# Fitting a nanobody to an Archaeoglobus ZB domain protein

The starting design is a nanobody (VHH) that sits against a largely helical surface of its target, a ClpX-type ZB domain-containing protein from Archaeoglobus. All structures and binding effects here are computed rather than measured, and may be mistaken.

Target sequence: MVKISEIDAKSMWDNTKQDLPAHQRILSEIVFSNAGSHKVCWICGNEKDIFLISSVMDNGKQMQAILCENCLMIQENTGLRVVESEKIE

Starting nanobody: QVQLVETGGGLVQAGGSLRLSCATSGFTIRGIPMGWYRQAPGKERELVASIVGRDTTVYADSVKGRFTISRDNAKNTISLEMNSLKPDDTAVYYCNIVLLFQPNPGNWGQGTQVTVSS

Co-folded model of the target and the binder:
Amino acid sequence: MVKISEIDAKSMWDNTKQDLPAHQRILSEIVFSNAGSHKVCWICGNEKDIFLISSVMDNGKQMQAILCENCLMIQENTGLRVVESEKIE
Amino acid sequence: QVQLVETGGGLVQAGGSLRLSCATSGFTIRGIPMGWYRQAPGKERELVASIVGRDTTVYADSVKGRFTISRDNAKNTISLEMNSLKPDDTAVYYCNIVLLFQPNPGNWGQGTQVTVSS
Repeated sequence: MVKISEIDAKSMWDNTKQDLPAHQRILSEIVFSNAGSHKVCWICGNEKDIFLISSVMDNGKQMQAILCENCLMIQENTGLRVVESEKIE
Repeated sequence: QVQLVETGGGLVQAGGSLRLSCATSGFTIRGIPMGWYRQAPGKERELVASIVGRDTTVYADSVKGRFTISRDNAKNTISLEMNSLKPDDTAVYYCNIVLLFQPNPGNWGQGTQVTVSS
């Protein structure tokens, strides 16, 4: 498990945002606005039961995000390709 | 079993309006990033409008000010109001969950055709 004190969520988001494909521009603006606080689900802002995940884009590039359990489940069921996930304490 | 059923398309003259509807089942849309995509002949499917959380909406530049996405959590539906339609808006329109990092969710409905004549 990764402890929350070991994560610089703002720095990780800033680095990941730079590599997002153009089609994700709309979602990235919403997610960044919601994650203005440190360690929250990038999609819904939930602070509990959150995971650091690694996903692979269509071009093979790996990206990281923080998602709560519910958002992760829905994203995976809809086609997000998760190659690694770890719960954040 | 996620299901997505798009309705409301049709033939309309330039400058006209249409309202699309998306019935979803197999999950609850509350709090989930949902969006409208479109695919014109010979082009890749593109995300044109999305809604996240309660009322946060974002639009592609090509439709901003003309299209309005809305969500009815009680009915588990999303809608797209399209005004001031242009021939360039001609496409099959699809709704879906908006994925992080991938442009194409893995489950699509049949879509609804919108044709805008000049």

Numbering runs sequentially along each chain, without an antibody scheme. Residues belong to the nanobody unless marked as the target's.

CDR3, the third binding loop, supplies most of the interface. Its backbone hydrogen-bonds to target Gln24, Gln75 and Thr78, while Phe101 nestles among target residues including Leu20, Ser55 and Met63. CDR1 meets target Ile43 and Ile74, and CDR2 lies along target Ile26, Leu27 and Ile30. This is our first working design.

## 1. Position 35

With aspartate in place of Gly35, binding is predicted to be far better. Glycine makes no lasting contact from this CDR1 position, whereas aspartate rests against target His23 and hydrogen-bonds to it. Ser50 now bonds to that histidine too. A carboxylate is a good partner for a histidine ring's NH, which plausibly explains the gain. This becomes the working design.

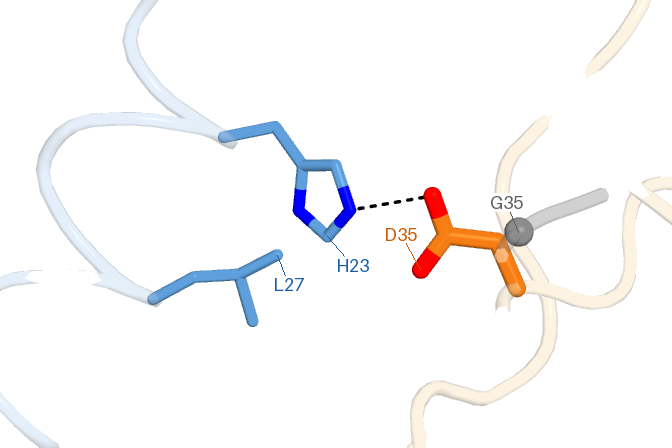
Aspartate (orange) in place of Gly35 (gray), with target His23 and Leu27 (blue). Throughout, dashed lines are the polar contacts of just the one model drawn; the description keeps to bonds found in a majority of the models.

## 2. Positions 35, 100 and 101

Together, glutamate in place of Asp35, glycine in place of Leu100 and tyrosine in place of Phe101 are predicted to be highly detrimental. No reliable pose emerges, so the new contacts are unknown. Glycine cannot supply leucine's packing against target Leu67 and Leu80, but any of the replacements could be responsible. None is kept.

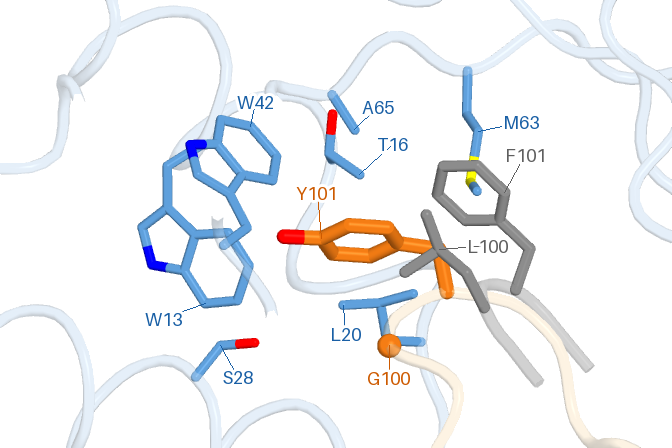
Tyrosine in place of Phe101 and glycine in place of Leu100, with target Leu20, Met63 and Ala65.

## 3. Position 99

The candidate with phenylalanine in place of Leu99 is expected to bind about as well as the working design. This CDR3 residue still touches target Thr78, but loses target Leu80 and its backbone bond to target Gln24. New packing by Pro33, Ser50 and Ile97 may compensate. The working design is unchanged.

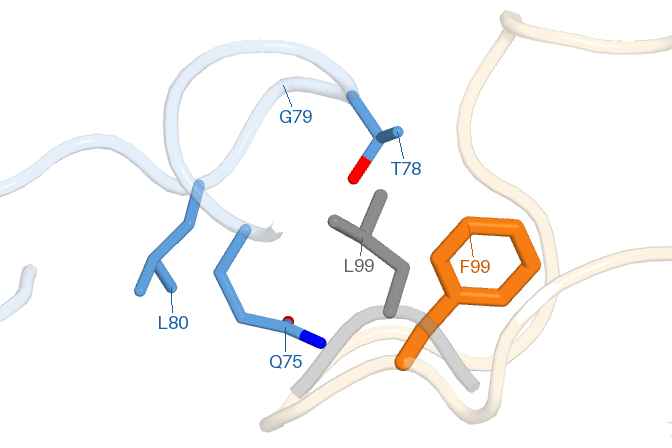
Phenylalanine in place of Leu99, with target Gln75, Thr78 and Leu80.

## 4. Positions 52, 98 and 99

With methionine in place of Val52, isoleucine in place of Val98 and lysine in place of Leu99, we'd expect much weaker binding. Ile98 adds contact with target Leu27, but positions 52 and 56 lose target Ile30, and Lys99 gives up target Thr78 and Leu80. Lost nonpolar packing is a plausible cause, and the candidate is dropped.

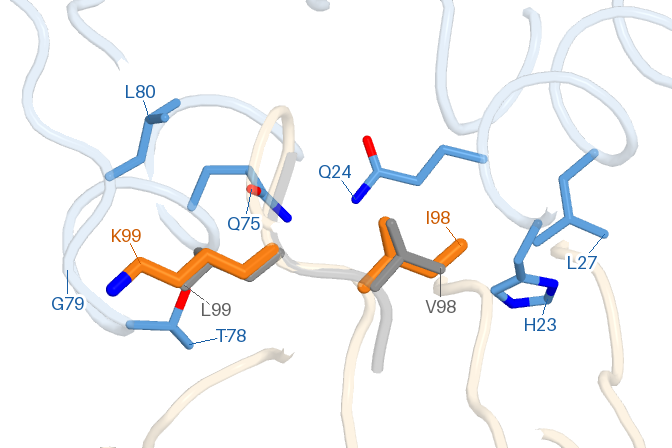
Lysine in place of Leu99 and isoleucine in place of Val98, with target Gln24, Leu27 and Thr78.

## 5. Positions 35 and 102

Serine in place of Asp35, with histidine in place of Gln102, is expected to leave the nanobody far less able to bind. His102 keeps the backbone bond to target Gln24 and reaches target Met57. However, positions 35, 47 and 50 all lose target His23, suggesting that short, neutral serine cannot do aspartate's job. We keep neither replacement.

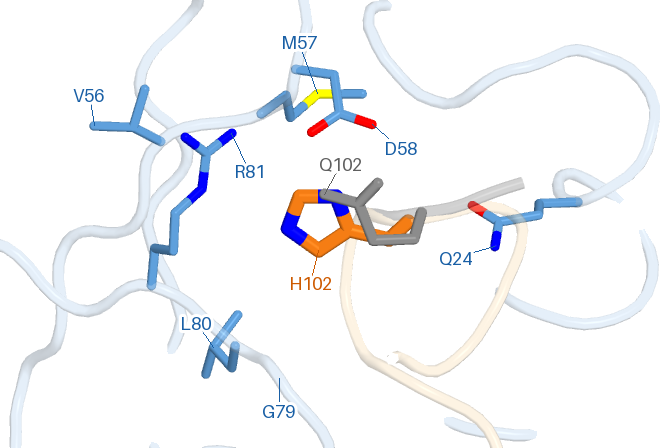
Histidine in place of Gln102, with target Gln24, Met57 and Asp58.

## 6. Positions 35, 98 and 99

In our calculations, tyrosine in place of Asp35, alanine in place of Val98 and histidine in place of Leu99 are predicted to weaken binding greatly. Tyrosine touches target His23 and Leu27, but its hydrogen bond goes to target Gln24. Ala98 no longer packs against that glutamine, and His99 only grazes the surface. These losses may add up; the working design stands.

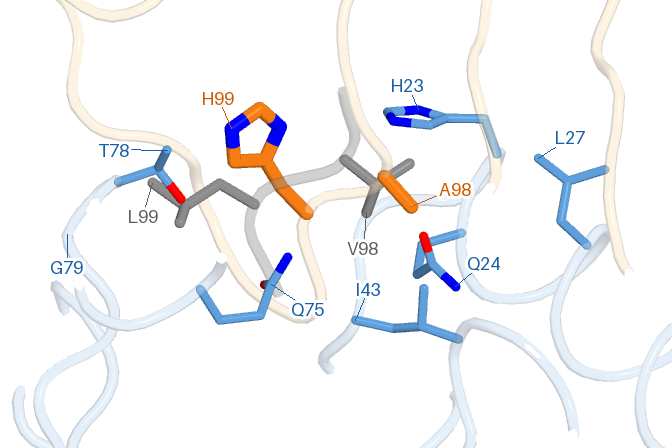
Histidine in place of Leu99 and alanine in place of Val98, with target Gln24, Gln75 and Thr78.

## 7. Positions 102 and 104

If we put proline in place of Gln102 and serine in place of Asn104, binding is expected to be far poorer. Proline meets target Pro21, but positions 99 and 102 lose their backbone bonds to target Gln24. Proline lacks a backbone NH and restricts loop shape, which could explain this. Neither residue at 104 holds a lasting contact. Both replacements are discarded.

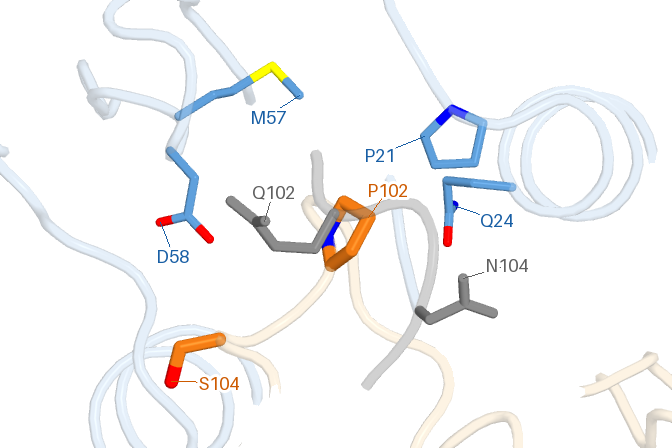
Proline in place of Gln102 and serine in place of Asn104, with target Pro21 and Gln24.

## 8. Positions 99 and 102

Applied together, phenylalanine in place of Leu99 and lysine in place of Gln102 are predicted to be beneficial. Both positions keep their backbone bonds to target Gln24, and Phe101 picks up target Leu80 as position 99 releases it. Since Phe99 alone appears neutral, lysine probably makes the difference, at least in this pairing, though its contacts do not show why. Both enter the working design.

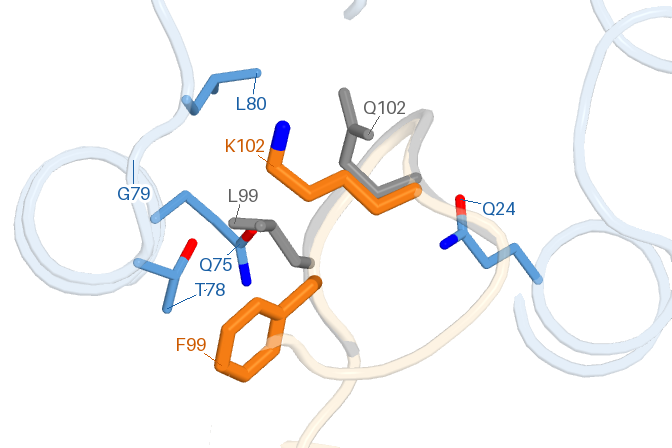
Phenylalanine in place of Leu99 and lysine in place of Gln102, with target Gln24, Thr78 and Leu80.

## 9. Positions 56 and 101

The candidate with isoleucine in place of Thr56 and leucine in place of Phe101 is predicted to bind less avidly than the new working design. In CDR2, isoleucine cannot reproduce threonine's hydrogen bond to target Asn34. The smaller Leu101 loses target Leu20 and Ser55 and the backbone bond to target Gln24. Either replacement could be costly, and neither is kept.

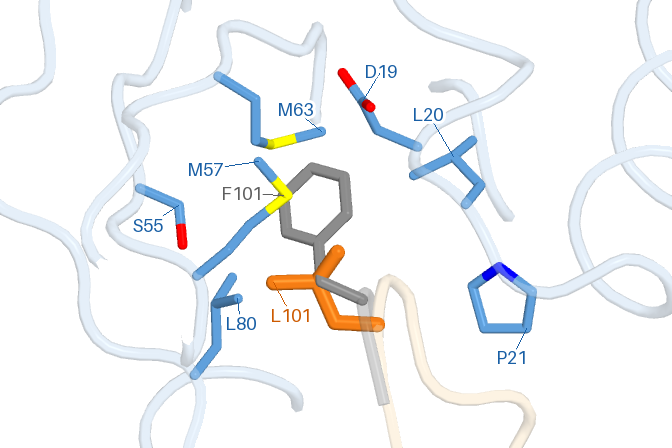
Leucine in place of Phe101, with target Leu20, Ser55, Met57 and Met63.

## 10. Positions 32, 56 and 99

For valine in place of Ile32, isoleucine in place of Thr56 and leucine in place of Phe99, we'd expect much weaker binding. Val32 still touches target Ile74. Position 56 loses its hydrogen bond to target Asn34, and positions 99 and 102 lose theirs to target Gln24, suggesting a looser CDR3. The working design stays.

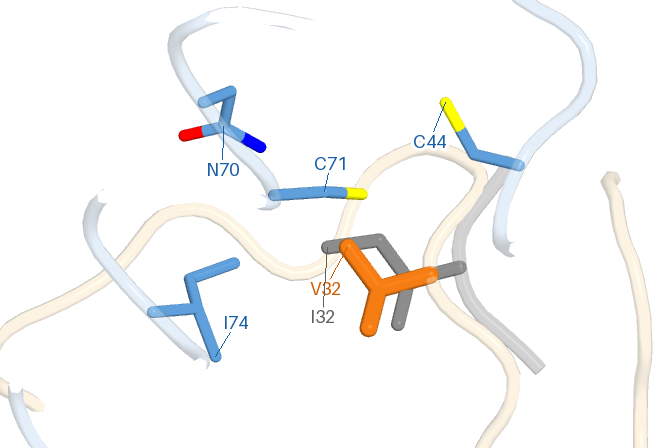
Valine in place of Ile32, with target Cys44, Asn70 and Ile74.

## 11. Positions 56 and 99

Isoleucine in place of Thr56, with leucine in place of Phe99, is expected to leave the nanobody far less able to bind. Ile56 touches target Asn34 without bonding and loses target Ile30, while Leu99 only brushes the surface. A large predicted loss thus arises even with Ile32 intact. The pair is set aside.

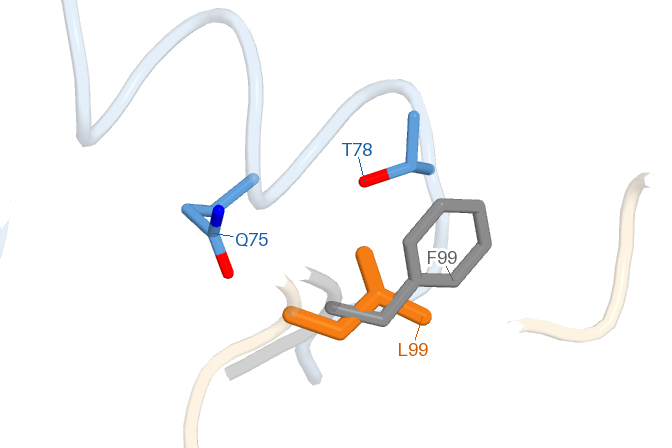
Leucine in place of Phe99, with target Gln75 and Thr78.

## 12. Positions 31, 32 and 99

Arginine in place of Gly31, valine in place of Ile32 and leucine in place of Phe99 are computed to weaken binding. Arginine settles against target Cys44, which glycine scarcely reaches, and the other two retain target Ile74 and Thr78, respectively. The cost may lie elsewhere, since Lys102 loses its backbone bond to target Gln24. Nothing is carried forward.

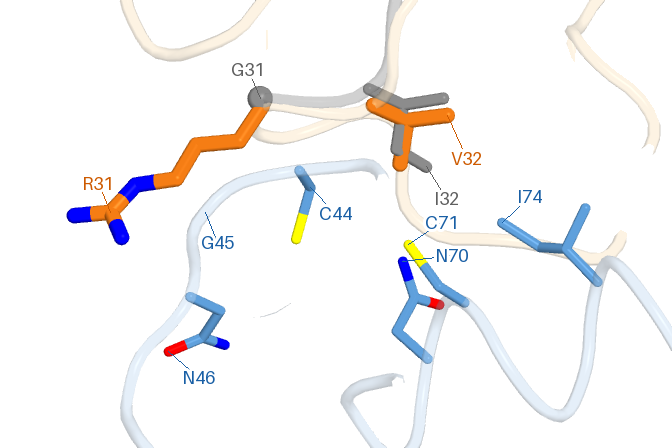
Valine in place of Ile32 and arginine in place of Gly31, with target Cys44, Asn70 and Ile74.

## 13. Positions 31, 56 and 101

With arginine in place of Gly31, isoleucine in place of Thr56 and leucine in place of Phe101, binding is expected to be poorer. As in candidate 9, the bond to target Asn34 and the packing against target Leu20 and Ser55 disappear. Arginine merely skims the loop around target Cys44 and offers no evident rescue. The working design remains.

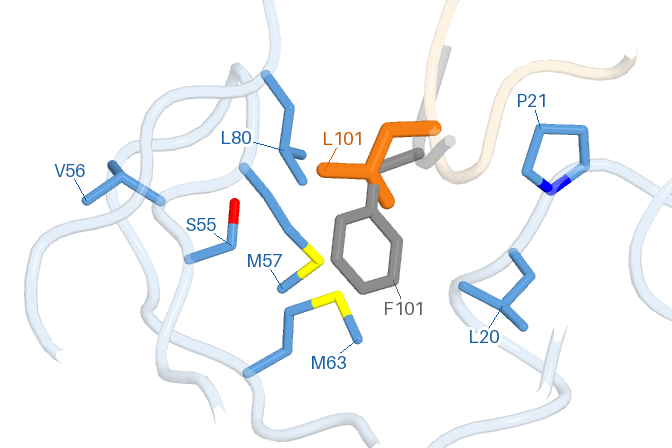
Leucine in place of Phe101, with target Leu20, Met57, Met63 and Leu80.

## 14. Positions 32 and 99

Valine in place of Ile32 and leucine in place of Phe99 are together predicted to be strongly detrimental. Contacts with target Ile74 and Thr78 persist, but position 99 loses its backbone bond to target Gln24, and Phe101 loses target Leu80. Candidate 12 differs only by Arg31 and suffers less, so arginine may soften the loss in this setting. We drop the pair.

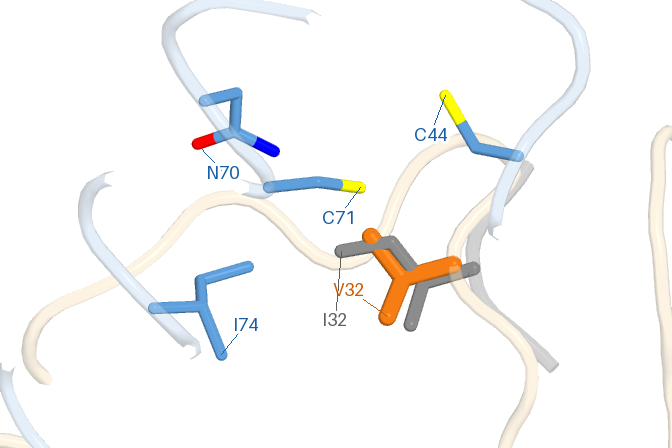
Valine in place of Ile32, with target Cys44, Cys71 and Ile74.

## 15. Positions 56, 98 and 99

The candidate with glutamine in place of Thr56, leucine in place of Val98 and leucine in place of Phe99 is predicted to bind more avidly than the working design. Gln56 preserves the packing against target Ile30 and the hydrogen bond to target Asn34, whose backbone now also bonds to Arg54. The longer Leu98 reaches target Ile43. Leu99 shifts from target Thr78 to target Gly79 and Leu80, keeping its backbone bond to target Gln24.

No single replacement can take the credit, but leucine's fit at 99 seems to depend on the rest of the interface. This becomes the working design.

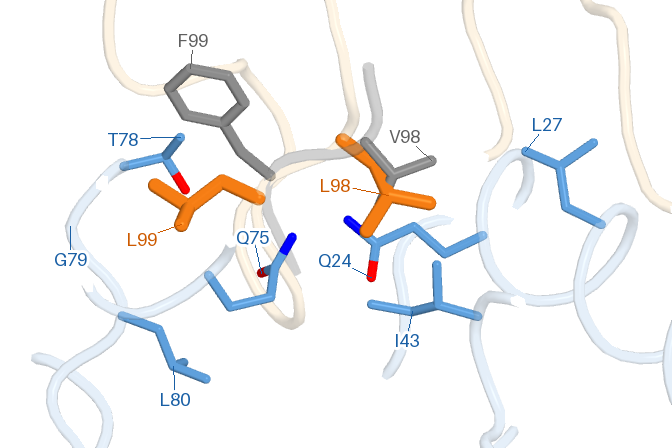
Leucines in place of Phe99 and Val98, with target Gln24, Ile43, Gly79 and Leu80.

## 16. Positions 31, 54 and 100

For threonine in place of Gly31, asparagine in place of Arg54 and isoleucine in place of Leu100, we'd expect weaker binding. Position 31 remains peripheral. Asn54 bonds to target Asn34 but lacks arginine's packing there, and Ile100 trades target Leu67 for target Gln24, Gln75 and Leu80. Reduced reach at 54 or 100 may be responsible, and the candidate is dropped.

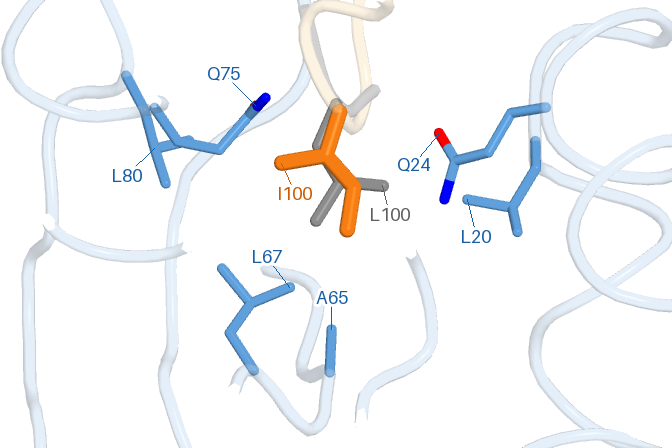
Isoleucine in place of Leu100, with target Gln24, Leu67, Gln75 and Leu80.

## What the target asks of a binder

Candidate 15 is the best design overall, predicted to bind far better than the start. It carries Asp35, Gln56, Leu98 and Lys102, with leucine restored at 99, and its interface is modelled with confidence.

Final nanobody: QVQLVETGGGLVQAGGSLRLSCATSGFTIRGIPMDWYRQAPGKERELVASIVGRDQTVYADSVKGRFTISRDNAKNTISLEMNSLKPDDTAVYYCNILLLFKPNPGNWGQGTQVTVSS

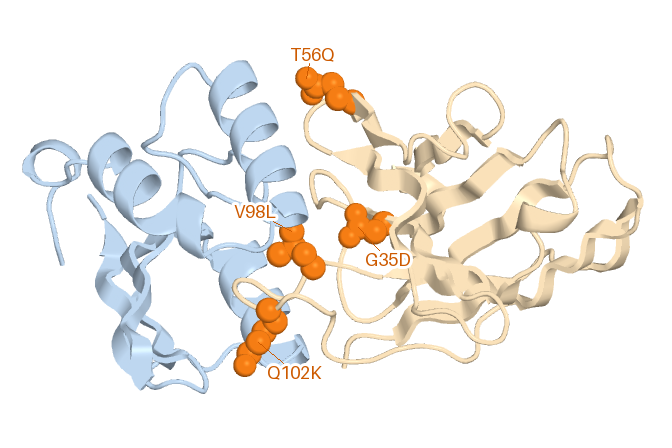
The final complex, with the target pale blue, the nanobody pale orange and side chains that differ from the start as orange spheres.

The predictions most clearly favor aspartate at 35, facing target His23. In CDR2, they favor nonpolar packing against target Leu27 and Ile30, with a polar side chain at 56 that can hydrogen-bond to target Asn34.

In CDR3, they favor a backbone bonded to target Gln24 and Gln75, carrying hydrophobic side chains: leucine at 98 and 100, leucine or phenylalanine at 99 depending on context, and phenylalanine at 101 against target Leu20 and Met63. Lysine suits 102, where it forms a salt bridge with target Asp58 in the final model.

The predictions discourage glutamate, serine or tyrosine at 35, valine at 32, isoleucine at 56, lysine or histidine at 99, smaller side chains at 100 or 101, and proline at 102. These warnings all come from combined replacements, so each is less certain than the predicted preference for Asp35.